Researcher: The target is the virulence membrane protein PagC from Pectobacteriaceae: MKKTTLLLSTLIACAMGMSAAQATQTVSLGYAQAKVDDFKDPKGITAKYHYQGDSDLGIIGSFTYVSAEQTEYYQNSSSDVYKLKYYSLMAGPSYRFNDYVSVYGLAGIGRGKSSWEEGDAVRESGSESKSSFAYGAGIQITPVANWAIDIGYEGTKIYETRVDAFNIGVGYRF

The starting design is an 81-residue minibinder: WAEKIVEAAARFGQAMEEAEGDDEAEDRVEKEFQLEMLELMDEMLDAALEDPDVSPEDKKVLRKMKELVREQMEELREALQ

Predicted complex (target, then binder):
Amino acid sequence: MKKTTLLLSTLIACAMGMSAAQATQTVSLGYAQAKVDDFKDPKGITAKYHYQGDSDLGIIGSFTYVSAEQTEYYQNSSSDVYKLKYYSLMAGPSYRFNDYVSVYGLAGIGRGKSSWEEGDAVRESGSESKSSFAYGAGIQITPVANWAIDIGYEGTKIYETRVDAFNIGVGYRF
Amino acid sequence: WAEKIVEAAARFGQAMEEAEGDDEAEDRVEKEFQLEMLELMDEMLDAALEDPDVSPEDKKVLRKMKELVREQMEELREALQ
Repeated sequence: MKKTTLLLSTLIACAMGMSAAQATQTVSLGYAQAKVDDFKDPKGITAKYHYQGDSDLGIIGSFTYVSAEQTEYYQNSSSDVYKLKYYSLMAGPSYRFNDYVSVYGLAGIGRGKSSWEEGDAVRESGSESKSSFAYGAGIQITPVANWAIDIGYEGTKIYETRVDAFNIGVGYRF
Repeated sequence: WAEKIVEAAARFGQAMEEAEGDDEAEDRVEKEFQLEMLELMDEMLDAALEDPDVSPEDKKVLRKMKELVREQMEELREALQ
């Protein structure tokens, strides 16, 4: 645990120091909103790391987390609570068309979790989760040297249910 | 920003490990992480909006993002009370 945290911090510090001469790195955070059939749209965040070396080819990684909670009310004042969570970890190639626009593709793993809590006198709850292949694509627009606007999409199919998520974010290039 | 994101991710990972097996604790940790990430995003948006080299058209997009972020932050804060 402490070794993992130290290793991650050391790798990032080394990348920042090594990249000063020729490469750019972009860290971005985004707002994500997914569509799931017959459920409240899950919302959350996306984080991305984009490394661009000397060529027009680069590498991007992404993490997305979205969730939603839906309460069902009954006439006797009781209620049930349903929760849906989705997260993904993906990576893939990027391509720089010019100084302003890059595109990227992503592939990885998405995981959906659904849970429920029944609201009668004694709580009864349960949950279920499943991992599936996830894919994505997006664009990153750099209007100035230090800032980027990132627009992305990812999709997956979990338990015969399609999850489509869109994200829009801001990145800092260094 | 990168350091703050990494630190937040490390705290999230450790907190989730400590909350394993407790669904209510996991939900709270996840909401706190989302809120922390959105707060960082809001700071990034403020900094980008202050850059005079960013065009008015791009600032419109950034302001729309800020509206989305702040709405979600409010929802998360309410849920964590």

Where does it sit?

Modeller: Its three helices lie mainly across the target's strands, covering Leu29, Ile45, Tyr65, Trp147, Ile149 and Val170, with Lys43, Lys85 and Lys113 toward one end. Every structure and outcome here is computed, with no lab measurement behind it.

Researcher: Call the best design so far the template, with each mutant made from it. Do Gln34Asp and Ala48Gly make it a weaker binder?

Modeller: Not weaker, just about equivalent in the prediction, so the template stays. Binder Asp34 keeps glutamine's contact with target Tyr65 and adds Ile45, while Gly48, lacking alanine's methyl, only grazes target Trp147. Gains and losses may cancel.

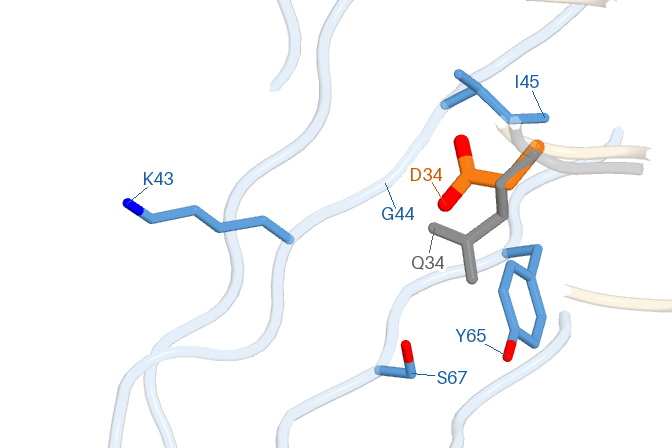
Gln34Asp near target Ile45 and Tyr65, with the old side chain gray, the new one orange and target residues blue. Each close-up shows one of several predicted models, with close polar atoms joined by dashes; some don't hold up in repeat predictions, and the text doesn't count them.

Researcher: Does Met44Leu improve recognition of the target?

Modeller: No, predicted recognition is essentially unaffected, and the edit is dropped. In the binder's second helix, Met44 lies against target Leu29, Trp147 and Val170 through Tyr172. The shorter leucine loses Leu29 and Tyr172, but apparently covers enough of this hydrophobic patch.

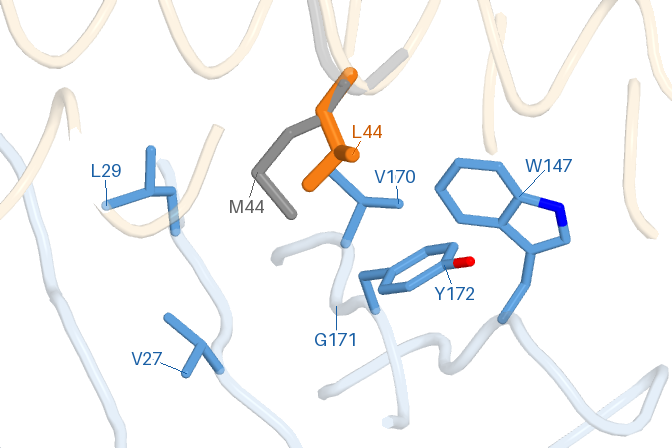
Met44Leu among target Leu29, Trp147, Val170 and Tyr172.

Researcher: Do Ala10Gln and Met37Ile make the association less stable?

Modeller: No, modelled stability is about the same, and neither is kept. Binder position 10 has no lasting target contact either way. Binder Ile37 stays hydrophobic, retaining methionine's contact with target Ile45 and adding Leu29, to no evident benefit.

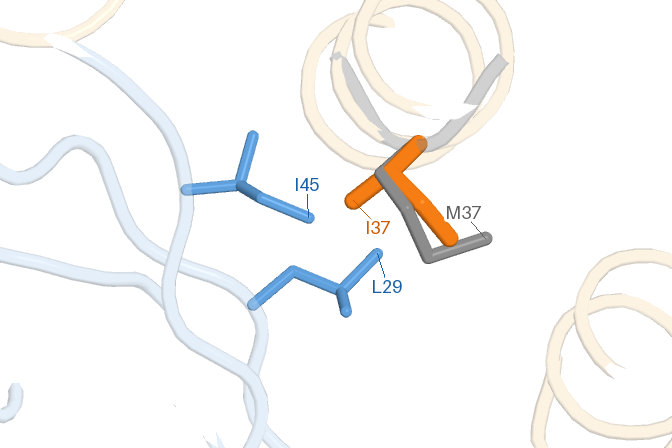
Met37Ile beside target Leu29 and Ile45.

Researcher: Can you tell me whether Ala48Met and Met65Arg damage the interface?

Modeller: Yes, binding is predicted to suffer badly, so both are discarded. In the template, binder Ala48 rests on target Trp147, and binder Met65 on target Ile149, Ile168 and Gly169. The mutant has no reliable placement to inspect. Crowding at the tryptophan or a charge on that nonpolar patch could be responsible.

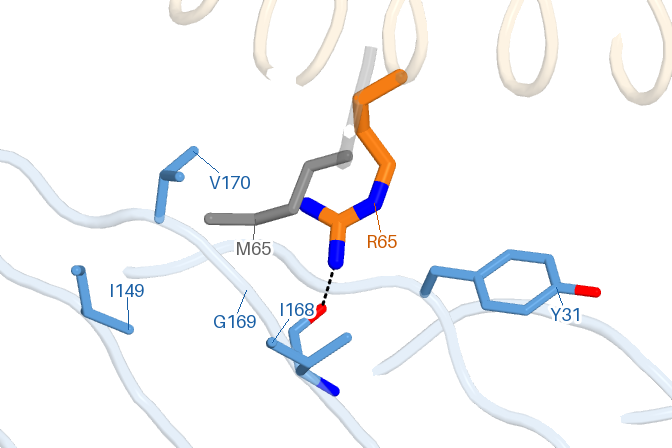
Met65Arg near target Ile149, Ile168 and Gly169.

Researcher: Is Asp27Gln with Asp58Val a gain in affinity?

Modeller: No, predicted affinity is about unchanged, and the template stands. Binder position 27 trades a salt bridge with target Lys85 for contact with Lys83. In the third helix, binder Val58 keeps target Pro143 but loses Ile149. Neither acid seems essential.

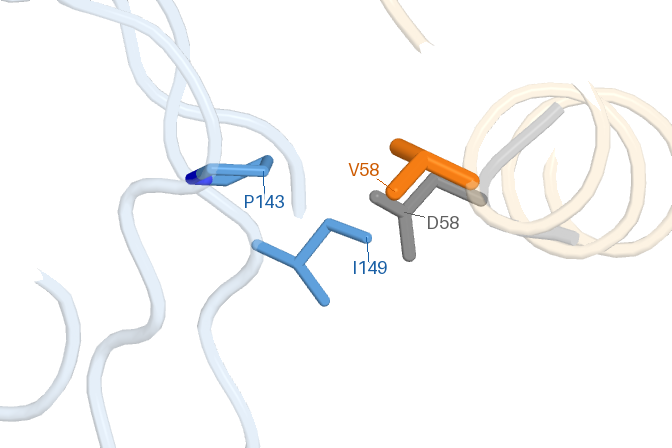
Asp58Val beside target Pro143 and Ile149.

Researcher: I wonder whether Glu17Leu and Glu30Gln weaken the binder.

Modeller: They are predicted to leave it about equivalent, and neither carries forward. Binder Glu17 only brushes target Met1, and leucine finds no steady partner. Binder Gln30 gives up glutamate's salt bridge to target Lys85 but hydrogen-bonds to both Lys85 and Tyr65, so a neutral polar group may suffice.

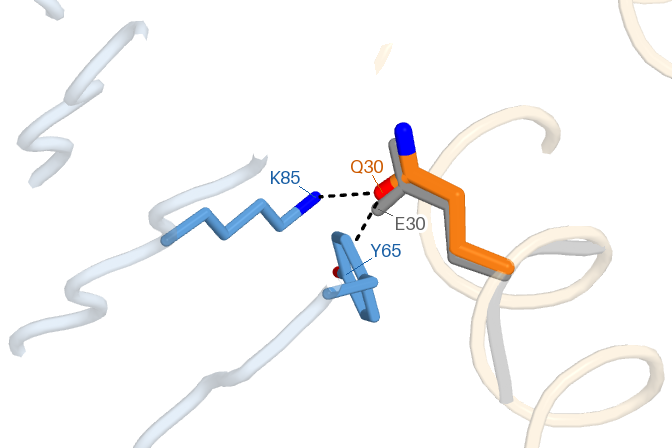
Glu30Gln beside target Tyr65 and Lys85.

Researcher: Do Glu30Phe and Leu62Lys improve recognition?

Modeller: No, predicted recognition worsens sharply, and the template stays. Phenylalanine cannot make binder Glu30's polar bonds to target Tyr65 and Lys85, and lysine puts a charge where binder Leu62 meets target Ile149. Either could explain it, but this mutant cannot be docked with confidence, so its contacts are unknown.

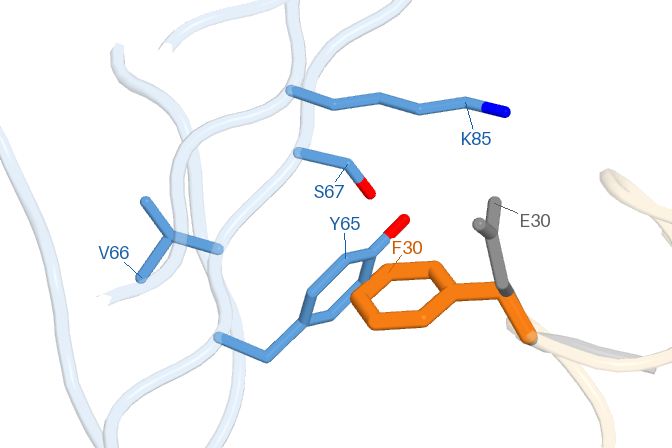
Glu30Phe laid onto the template's pose, near target Tyr65 and Lys85.

Researcher: Do Gln34Met and Met44Tyr destabilize the association?

Modeller: Yes, the modelled association becomes less stable, so both are dropped. Binder Met34 still touches target Tyr65, but binder Tyr44 keeps only Val170 from methionine's broad patch. A rigid ring may fit poorly where methionine and leucine both serve, though the edit at 34 could contribute.

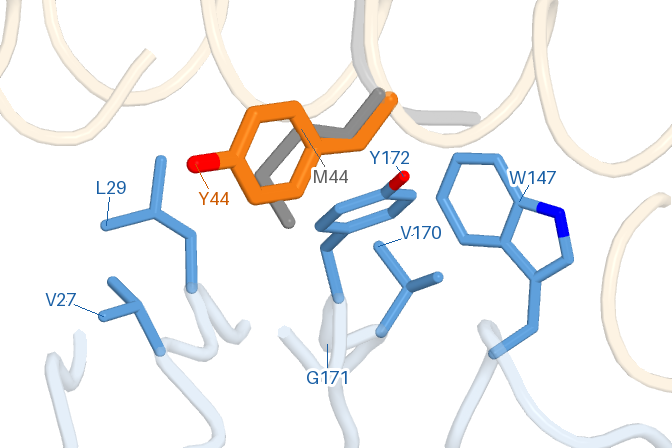
Met44Tyr among target Leu29, Trp147, Val170 and Tyr172.

Researcher: Does Glu17Ala damage the interface?

Modeller: No, binding is expected to hold, and the template is unchanged. The binder's first helix loses only a glancing touch on target Met1, which probably contributes little.

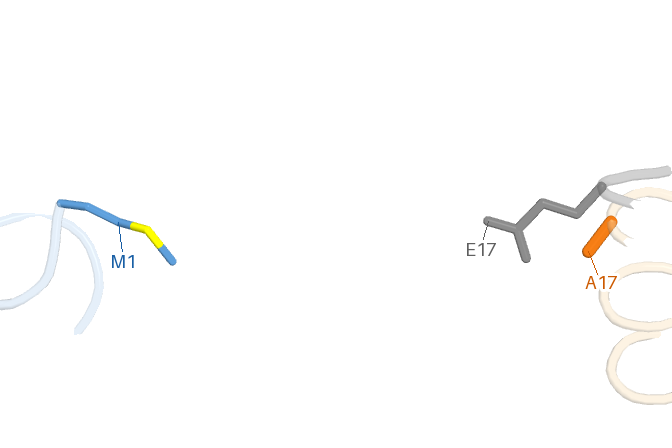
Glu17Ala near target Met1.

Researcher: Is Gln34Glu a gain-of-affinity edit?

Modeller: Yes, predicted affinity improves, and this mutant becomes the template. Binder residue 34 shifts from target Tyr65 to Gly44 and Ile45. Elsewhere, binder Asp23 gains a salt bridge to target Lys113, and binder Glu30 a hydrogen bond to target Tyr87. Both also appear in the Asp34 mutant without a net gain, so they may not be the whole explanation. Glutamate's extra reach could matter, or Gly48 could mask a benefit in that mutant.

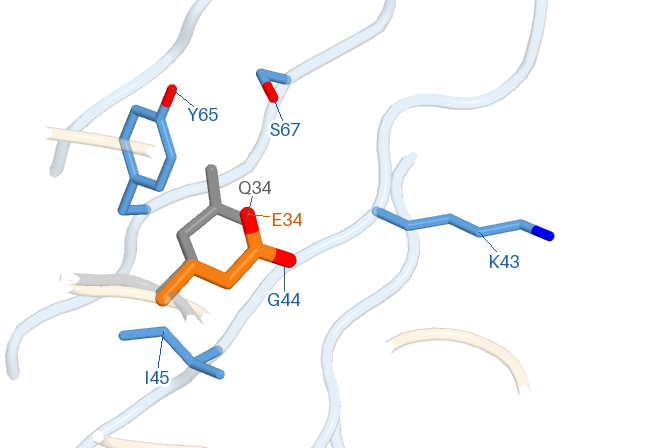
Gln34Glu near target Gly44, Ile45 and Tyr65.

Researcher: Would Ala9Phe and Gln72Arg make it a weaker binder?

Modeller: Not weaker; it is predicted to be stronger, and both join the template. Binder Ala9 has no steady contact, whereas phenylalanine reaches target Leu8, Ala47 and Phe63, plausibly covering unused hydrophobic surface. Binder Arg72 keeps glutamine's contact with target Lys43 and adds hydrogen bonds to its backbone and to Ser67. The credit cannot be divided between them.

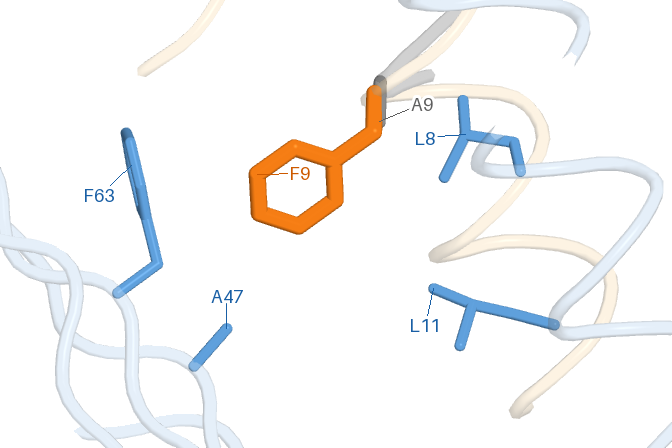
Ala9Phe near target Leu8, Ala47 and Phe63.

Researcher: Do Ala2Leu and Leu38Met bring better recognition?

Modeller: No, computed recognition is much the same, so neither is kept. Binder Leu2 adds target Met16 and Tyr49 to alanine's Val27 and Phe174. Binder Met38 adds target Gly44 to Ile45, while binder Met37 loses target Leu29. Touching more residues does not guarantee a better design.

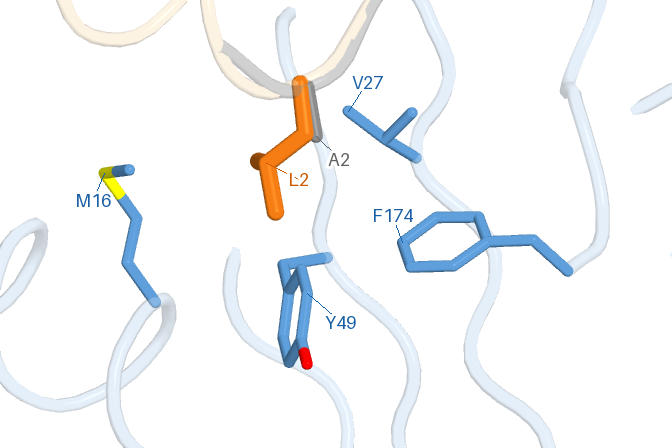
Ala2Leu among target Met16, Val27, Tyr49 and Phe174.

Researcher: Do Ala2Pro and Met41Glu make the association less stable?

Modeller: No, it is predicted to become more stable, and this is the new template. Binder Pro2 keeps target Val27 and Phe174 and adds Tyr172. Proline suits the start of a helix and often sits well against aromatic rings. Binder Glu41 touches target Leu29 and Gly30 just as methionine does, with no salt bridge, so the contacts show no advantage for an acid. Neither edit is tested alone.

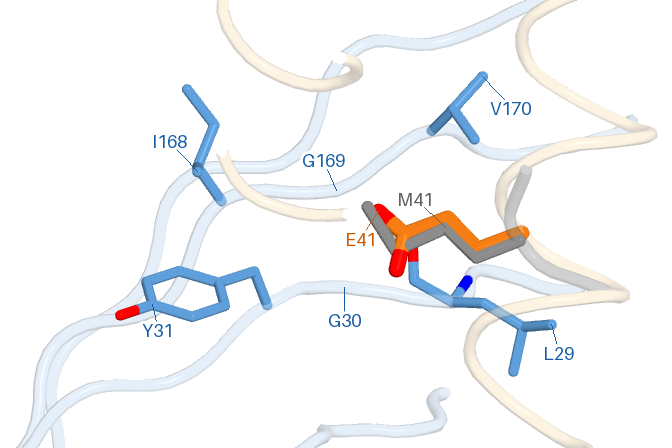
Met41Glu near target Leu29 and Gly30.

Researcher: Can you say whether Met37Arg and Glu75Lys harm the interface?

Modeller: Yes, predicted binding suffers, and both are dropped. Binder Arg37 keeps target Ile45, adds Leu29 and hydrogen-bonds to the Thr46 backbone, but brings a charge to a hydrophobic spot. Binder Glu75 forms a salt bridge with target Lys43 in the template, while Lys75 has no stable contact. Either the misplaced charge or the lost bridge could be the cost.

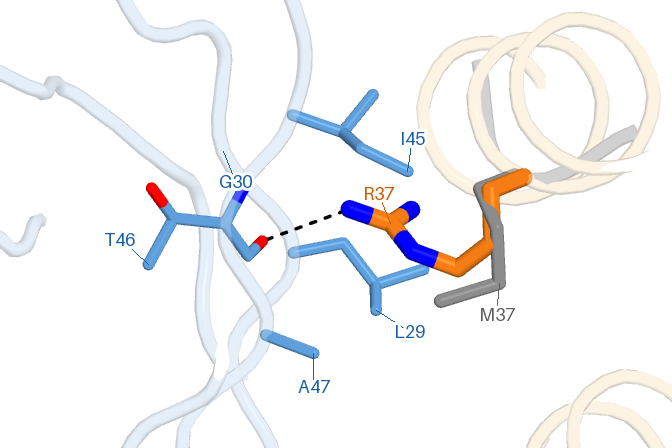
Met37Arg near target Leu29, Ile45 and Thr46.

Researcher: Do Ala10Val and Leu40Lys raise affinity?

Modeller: No, modelled affinity is about unchanged, and the template stands. Binder position 10 loses a faint touch on target Ser9, and position 40 only skims target Leu29 as either residue. Both lie at the fringe, which probably explains the tolerance.

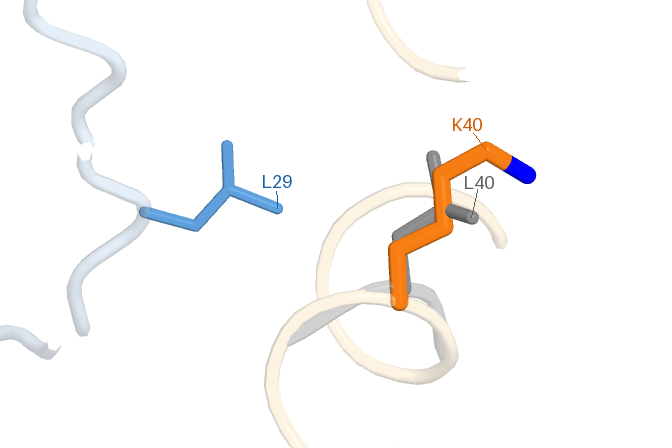
Leu40Lys near target Leu29.

Researcher: Which design is best overall?

Modeller: The one carrying Ala2Pro, Ala9Phe, Gln34Glu, Met41Glu and Gln72Arg, with a confidently modelled interface and far better predicted binding than the start: WPEKIVEAFARFGQAMEEAEGDDEAEDRVEKEFELEMLELEDEMLDAALEDPDVSPEDKKVLRKMKELVRERMEELREALQ

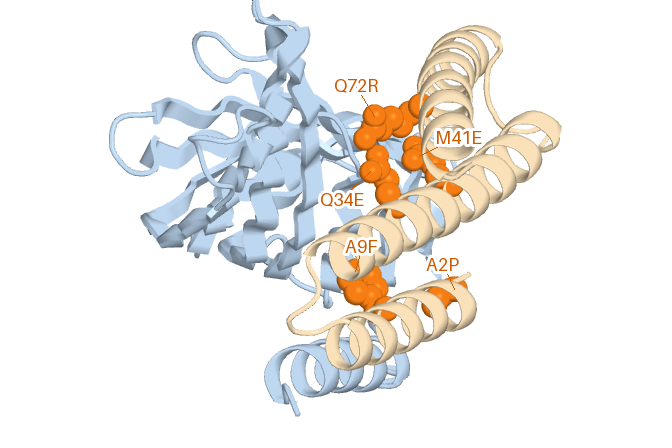
The final complex, with the target pale blue, the binder pale orange and side chains that differ from the start as orange spheres.

Researcher: What does this target want from a binder?

Modeller: The predictions favor broad nonpolar coverage of its strands, with polar partners at the lysine-rich end. That means binder methionine or leucine at 44 over target Val170, a small residue at 48 against target Trp147, and hydrophobic side chains at 37, 62 and 65, facing target Ile45, Val170 and Ile149. In the first helix, binder Pro2 suits target Tyr172 and Phe174, and binder Phe9 suits target Ala47 and Phe63.

On the polar side, they favor binder glutamate at 34, the one gain traced to a single edit, and glutamate or glutamine at 30 facing target Lys85. Binder Arg72 and Glu75 engage target Lys43, while acids at 23 and 26 meet target Lys113. Binder Pro2 is supported only together with Glu41, and Phe9 only with Arg72.

The predictions lean against positive charge at binder positions 37, 62, 65 and 75, aromatic rings at 30 and 44, and bulk at 48, though each warning comes from a paired edit. Binder positions 10, 17 and 40 appear to offer little either way.